The target is a DUF5655 domain-containing protein from Micrococcales.

Target sequence: MTDEQRAWTVDDHLRDADPAHVELWRQVVALVEACGPVEVHAHKTTVTFAGTRRGFAGARPTRHGVDGFLDLQREVGPDPRIVHVSPYTKRLFVHRFRITSAADLDDEFAGWVREAYAVGAGAHLS

Starting nanobody, numbered sequentially along the chain: QVQLVESGGGLAQAGGSLRLSCAASGRTSSDYMMAWFRQPPGKEREFVAAGSWLSGSTYYADSVKGRFTISRDNAKNTVYLQMNSLKPEDTAVYYCAAGKTLRSTREEYYSYWGQGTQVTVSS

Computed backbone of the complex, before any changes:
């Protein structure tokens, strides 16, 4: 971050949010951490997670719960947790998600996070 | 700048306990991991335990699981290492470290280091 712009912090996204949604956000972060080493970057709009090659996910608490995205090498099928899917490149699709309860953070969601982590390590480039 | 100061080291008997403290000053929101490493006499420094300020998750080396507990006090900006059931093999200089890469157990992911505190466990 340069001195020309305000430096954003993780706390900028958490301090005014519903504590229950902050807790849910921390559970999303735990799923990301479970995959391996990850860098955390705070931006004006969200908090993003990066692997060795690139960013692969983001998440922030909102009034609805936790909103975020996962960069996957495929389109997942219909799921109420996936709000929108956008092509990014020929091999990457940005999946915007909304998590409203801890029950949404099941083994399938954790699997999507692991797929996104592989993108962060550069799996889409091979 | 982050400054880390360890305390609580000393001499213990085998089977005993010690609690190490790491007081952080100047810590920023970008230092999301706090960890303990140790350097036994004549050996390379090795990972002991770490905690994430973001997720609350904790991580332990196999050699200390079940005996050591990492915890924190946010009000005091302090991280603790409770060491129970101490063994002579736990003798080492213990270092507190801070970094921004989550789930990191390797030294290169930690940017700030304390001076170290000696723990000696006699048989």
């Amino acid at each position: 971050m340069t001195d020309e712009q305000r430096a954003w912090t993780v706390d900028d996204h958490l301090r005014d949010a519903d504590p229950a949604h902050v807790e849910l956000w921390r559970q999303v972060v735990a799923l990301v951490e479970a995959c391996g080493p990850v860098e955390v970057h705070a931006h004006k709009t969200t908090v993003t997670f990066a692997g060795t090659r690139r960013g692969f996910a983001g998440a922030r608490p909102t009034r609805h719960g936790v909103d975020g995205f996962l960069d996957l090498q495929r389109e997942v099928g219909p799921d109420p947790r996936i709000v929108h899917v956008s092509p990014y490149t020929k091999r990457l699709f940005v999946h915007r998600f909304r998590i409203t309860s801890a029950a949404d953070l099941d083994d399938e969601f954790a699997g999507w996070v692991r797929e996104a982590y592989a993108v962060g390590a550069g799996a889409h480039l091979s | 700048q982050v400054q880390l100061v360890e305390s609580g080291g000393g001499l213990a008997q085998a089977g005993g306990s010690l609690r190490l403290s790491c007081a952080a000053s100047g810590r920023t929101s970008s230092d999301y991991m706090m960890a303990w490493f140790r350097q036994p006499p004549g050996k390379e420094r090795e990972f002991v335990a770490a905690g994430s300020w973001l997720s609350g998750s904790t991580y332990y080396a196999d050699s200390v699981k079940g005996r050591f507990t990492i915890s924190r006090d946010n009000a005091k900006n302090t991280v603790y290492l409770q060491m129970n059931s101490l063994k002579p093999e736990d003798t080492a200089v213990y270092y507190c470290a801070a970094g921004k890469t989550l789930r990191s157990t390797r030294e290169e992911y930690y940017s700030y280091w304390g001076q170290g505190t000696q723990v000696t466990v006699s048989s």

Every structure and binding outcome described here is a computational prediction, not a measurement.

## Trial 1

Q: How is the S57A/R103W/Y109D variant predicted to bind compared with its parent, the starting nanobody?

A: Far more weakly, so the parent stays. In the parent, CDR3's R103 rests against target G36, CDR2's S57 grazes target A30 and E33, and Y109 has no steady contact. The variant has no reliable pose, leaving the responsible replacement unknown.

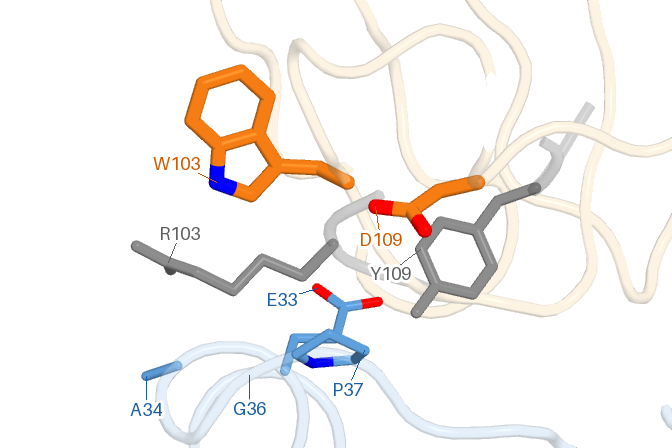
R103W and Y109D near target E33, A34, G36 and P37, with old side chains gray, new ones orange and target residues blue. Here and below, any dashes link polar atoms that lie close in one sampled model; only those that persist from model to model count as bonds in the text.

## Trial 2

Q: Is S57R/Y59D/L102F modelled as a stronger binder, a weaker binder or no change?

A: A weaker binder, and it is dropped. R57 packs against target A30, but D59 loses the tyrosine's hydrogen bond to target E33, an acid that may repel aspartate. In CDR3, F102 still touches E33 but gives up leucine's packing on target V38 and V40 and its backbone bond to V38. Binder R103 also leaves target G36.

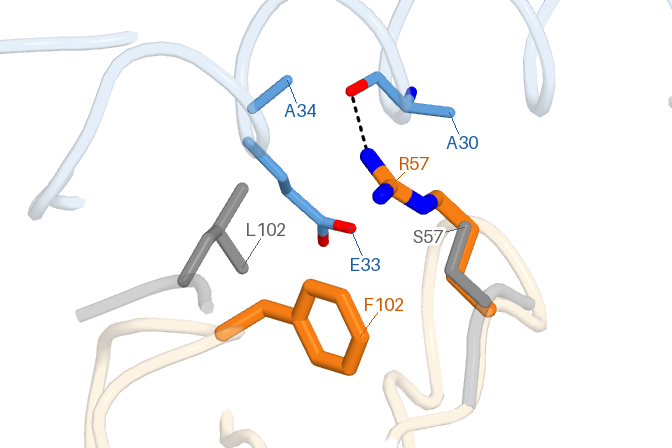
L102F and S57R near target A30, E33 and A34, with the old binder laid onto the new pose.

## Trial 3

Q: Would Y32H/S52T/Y59I be a predicted gain or loss for binding?

A: A large loss, with no dependable pose, so the parent stands. Its S52 and Y59, both in CDR2, hydrogen-bond to target E33, while CDR1's Y32 makes no steady contact. Isoleucine cannot supply the tyrosine's bond, and threonine's extra methyl may crowd position 52.

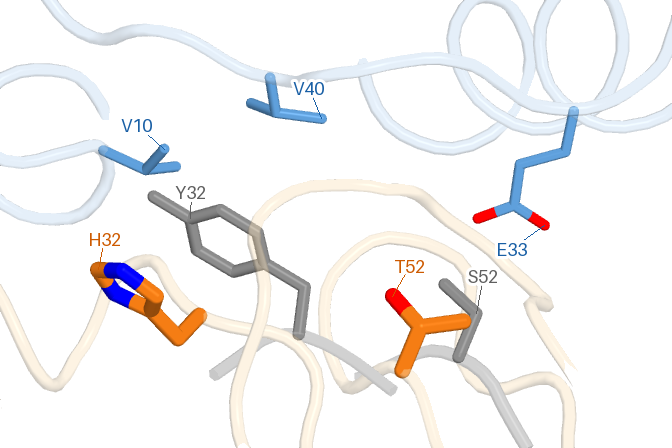
S52T and Y32H near target V10, E33 and V40.

## Trial 4

Q: Is predicted binding impaired by Y32L/S52A/R103K?

A: Yes, severely, and the variant is discarded. Alanine removes the hydroxyl that binder S52 offers target E33, while lysine preserves the positive charge beside target G36. The missing hydroxyl is a plausible cause, but the complex is too uncertain to confirm it.

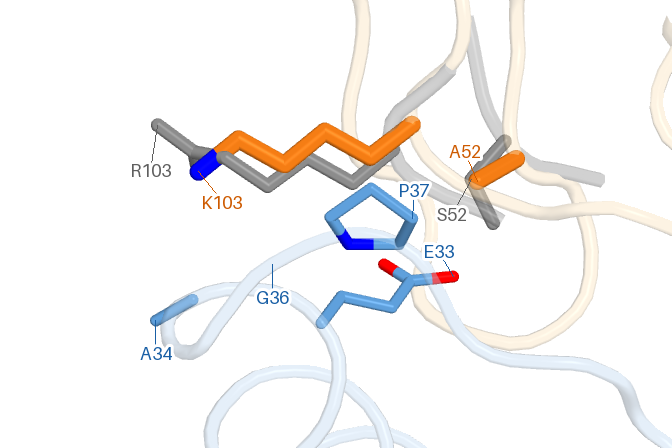
R103K and S52A near target E33, A34, G36 and P37.

## Trial 5

Q: If we make Y32P/S52R/T101P, do we lose predicted affinity?

A: Yes, it falls sharply, and the parent remains. No credible pose emerges. Arginine could in principle pair with target E33 but may be too long for serine's place. The prolines constrain two loops, including CDR3 where T101 lies against target P37 and V38.

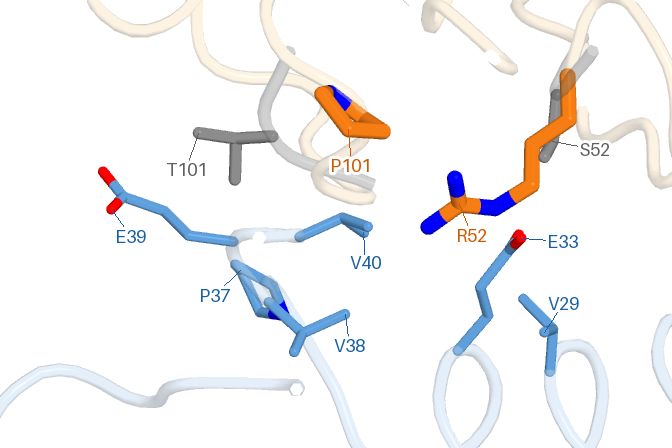
S52R and T101P near target E33, P37, V38 and V40, with the variant laid onto the parent's pose.

## Trial 6

Q: What is your best estimate: does Y32F/M33S/S55T strengthen, weaken or preserve binding?

A: It weakens binding, by this prediction, and is set aside. Binder positions 32 and 33 have no steady contact before or after. In CDR2, T55 keeps serine's bond to target E33 and its packing on V29, but loses A30. Binder S57 gains a bond to E33, while W53 loses its backbone bond to target R26. Threonine's branch may shift the loop along this helix.

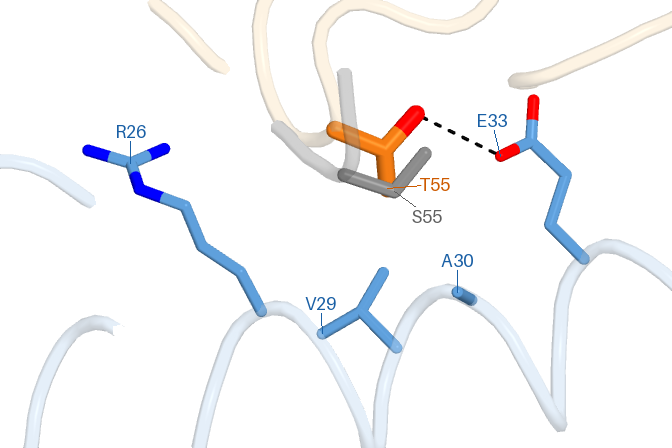
S55T near target R26, V29, A30 and E33.

## Trial 7

Q: How does Y32V/T101I/R103T compare with the parent in modelled binding?

A: It binds more tightly in the model and becomes the parent. I101 packs on target P37 and E39, where threonine touched P37 and V38, and binder Y109 now reaches P37. T103 gives up the contact with target G36, and position 32 still has no steady partner. A larger nonpolar side chain plausibly suits the proline ring, though no replacement can be credited alone.

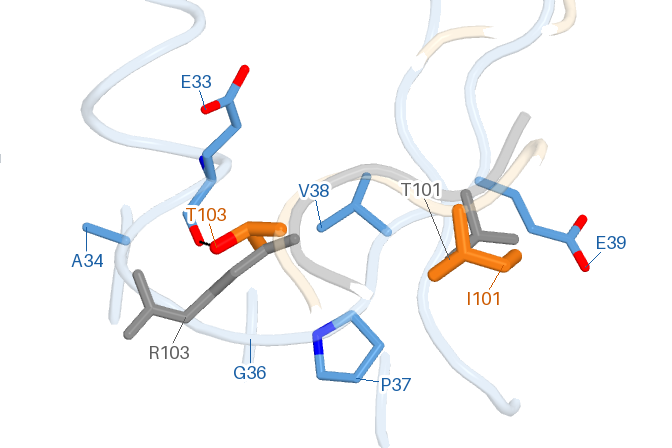
T101I and R103T near target G36, P37, V38 and E39.

## Trial 8

Q: Where do the predictions place S52N/S55G/I101T: stronger, weaker or unchanged?

A: Much weaker, so the trial 7 parent stays. N52 still bonds to target E33, but G55 loses serine's bond to E33 and its packing on V29 and A30. T101 keeps target P37 but loses E39. New contacts, from binder V32 and K100 to target V40 and from S57 to E33, apparently do not compensate.

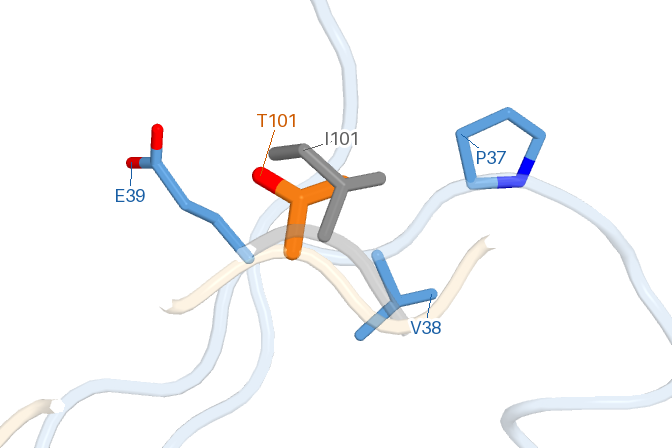
I101T near target P37, V38 and E39.

## Trial 9

Q: Is Y59H/L102I/Y109F expected to be a gain or a loss?

A: A heavy loss, and it is not kept. I102 retains leucine's contacts with target E33, V38 and V40, including the backbone bond. However, H59 loses the bond to E33, and F109 only brushes target P37. The shorter histidine probably cannot reach where tyrosine's hydroxyl does.

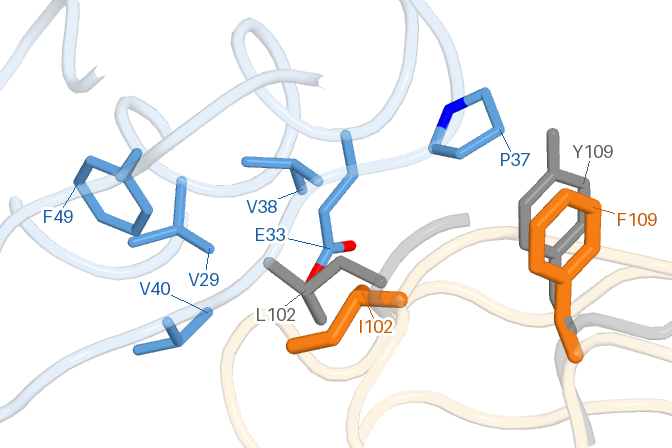
L102I and Y109F near target E33, P37, V38 and V40.

## Trial 10

Q: Does L54I/I101S/T103L impair binding in the model?

A: Yes, greatly; the pose becomes uncertain and the parent is retained. Its L54, in CDR2, nestles against target V10, V29 and V40 and bonds through its backbone to R26. Isoleucine branches closer to the backbone and may fit this patch poorly, while serine strips nonpolar bulk from beside target P37. The parent's T103 has no steady contact to lose.

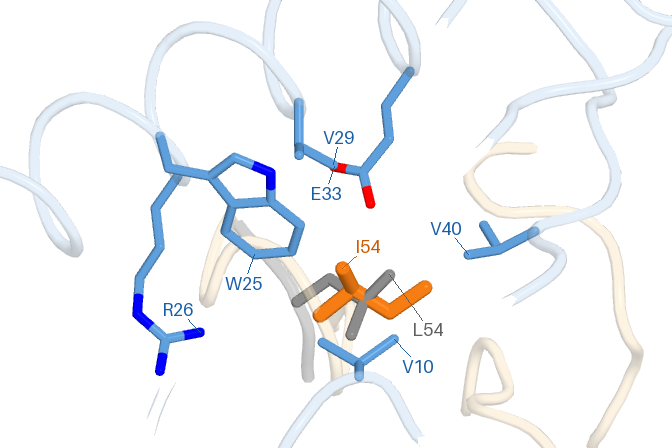
L54I near target V10, W25, R26, V29 and V40.

## Trial 11

Q: Would S55G/S57F/Y59F cost us predicted affinity?

A: Yes, a great deal, so the parent is unchanged. The replacements at 55 and 59 each remove a hydroxyl that bonds to target E33, and F57 adds a nonpolar ring near that acid. Leaving the carboxylate short of partners is a likely problem, though there is no trustworthy pose to inspect.

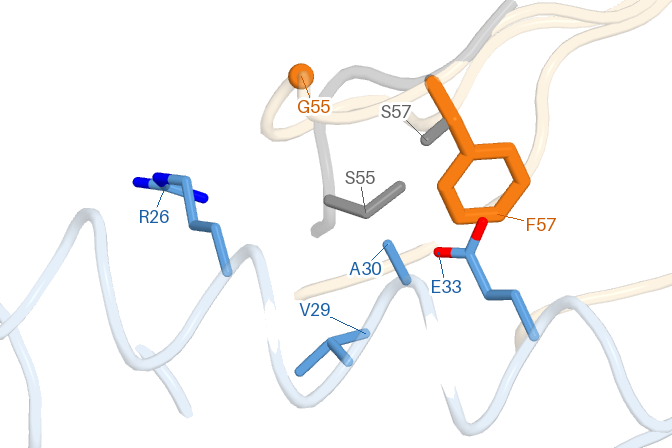
S55G and S57F near target V29, A30 and E33, with the variant laid onto the parent's pose.

## Trial 12

Q: By your estimate, does L54I/I101S/S104L strengthen, weaken or preserve binding?

A: It is predicted to weaken binding greatly, with no settled pose, and is dropped. Binder S104 has no steady contact in the parent. L54I and I101S recur from trial 10, which casts suspicion on their altered packing against the target's valines and P37, without separating the two.

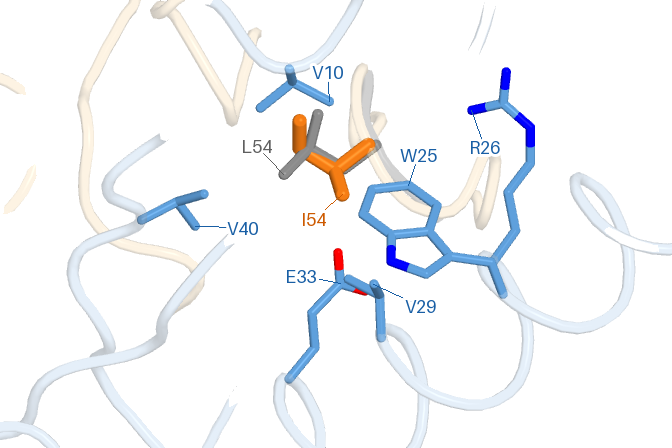
L54I beside target V10, V29 and V40.

## Trial 13

Q: How is S52G/L102T/T103F predicted to bind relative to the parent?

A: Much more weakly, and the parent carries on. Glycine removes a hydrogen-bond donor for target E33, and threonine offers target V38 and V40 less nonpolar surface than leucine. Either could matter, as could the bulky F103, but the model cannot place this variant with confidence.

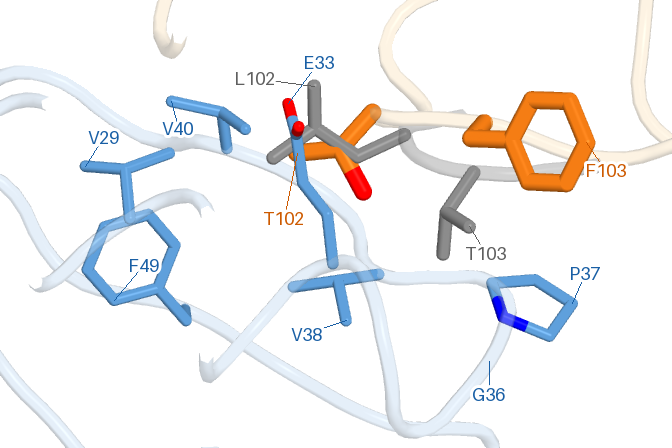
L102T and T103F near target E33, G36, V38 and V40.

## Trial 14

Q: Does S52N/S55G/T103P sort as a stronger, weaker or unchanged binder in the predictions?

A: A far weaker one, lacking a reliable pose, so it is left behind. It shares S52N/S55G with trial 8 but keeps I101, suggesting that isoleucine cannot offset the changes around target E33. Proline's restriction of CDR3 may also contribute.

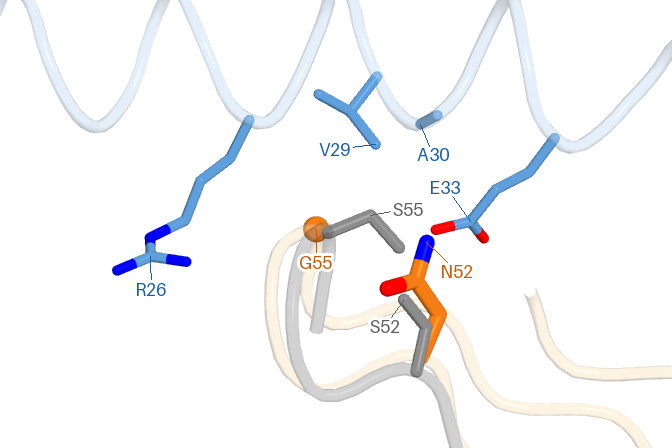
S55G and S52N near target V29, A30 and E33, with the variant laid onto the parent's pose.

## Trial 15

Q: Would L54Y/S57F/I101V be a computed gain or loss?

A: A large loss, and the parent holds. Tyrosine may be too big for leucine's place among target V10, V29 and V40. F57 again puts a ring near target E33, and valine shortens the side chain that meets P37 and E39. With no convincing pose, these explanations remain tentative.

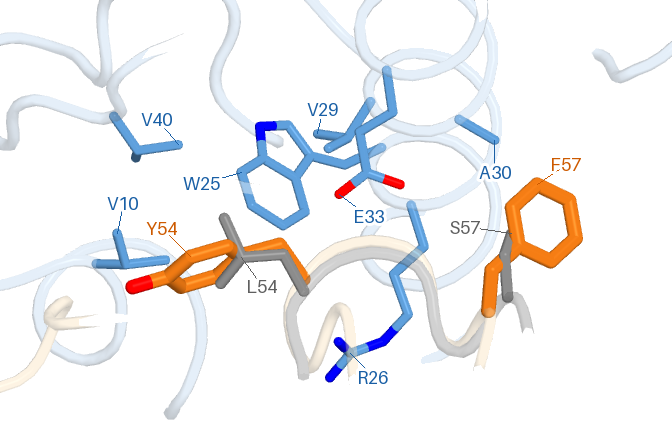
L54Y and S57F near target V10, V29, A30, E33 and V40.

## Trial 16

Q: Is binding expected to be impaired by S29I/L102V/T103E?

A: Yes, badly; the placement is uncertain and the variant is not adopted. In the parent, CDR1's S29 only skims target T9 and V10. Valine may fall short of leucine's reach toward target V38 and V40, and E103 brings negative charge near the carbonyls ending the target's helix.

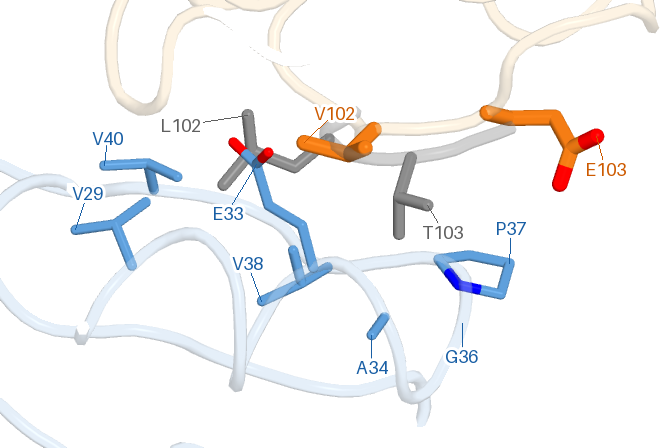
L102V and T103E near target E33, A34, V38 and V40.

## Trial 17

Q: If we make V32G/K100R/T103R, does predicted affinity fall?

A: No, it rises, and all three replacements are kept. Where K100 grazed target V38, R100 bonds to the backbone of target V40, including a backbone-to-backbone link. R103, restored, packs on target A34 and G36 and bonds to the backbones of E33 and A34. Arginine plausibly suits the exposed carbonyls at this helix end.

G32 has no steady contact itself, but binder R27 now bonds to the backbone of target A7, and D31 touches T9 and bonds to the backbone of V10. Binder Y109 leaves target P37. Glycine may let CDR1 settle closer, though the replacements are not tested separately.

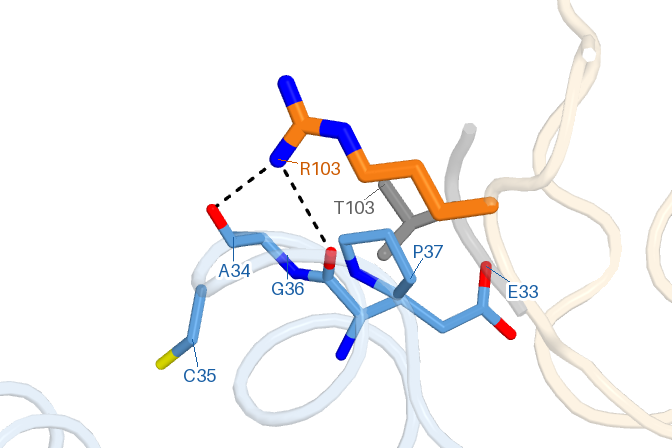
T103R near target E33, A34, C35 and G36.

## The best design

The trial 17 design is the best overall. It differs from the start by Y32G/K100R/T101I and is predicted to bind far better, with a confidently modelled interface.

Final sequence: QVQLVESGGGLAQAGGSLRLSCAASGRTSSDGMMAWFRQPPGKEREFVAAGSWLSGSTYYADSVKGRFTISRDNAKNTVYLQMNSLKPEDTAVYYCAAGRILRSTREEYYSYWGQGTQVTVSS

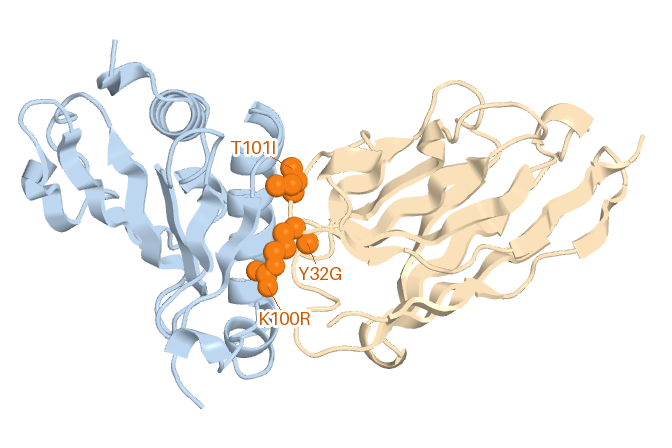
The whole final complex, with the target pale blue, the binder pale orange and side chains that differ from the start as orange spheres.

## What this target wants

The predictions favor hydroxyl groups around target E33, supplied by binder S52, S55 and Y59. They also favor leucine at binder 54, against target V10, W25, V29 and V40, and at 102, against E33, V38 and V40. Every variant that alters one of these positions fares worse, although always with other replacements present.

Backbone hydrogen bonds extend the modelled interface: binder W53 and L54 bond to target R26, L102 to V38, and R100 to V40. The best design also has nonpolar I101 against target P37 and E39, and R103 at the helix end, although trial 7 improves without that arginine. Binder position 32 needs no large side chain, and with glycine there, R27 and D31 reach target A7 to V10.

The predictions argue against removing the hydrogen-bond donors around target E33, reshaping either leucine or shrinking I101. Aromatic residues at binder 57 or 103, and prolines in CDR3, appear only in variants that fare far worse. One possible liability remains in the best design, where framework R72 sits close to the like-charged target R26.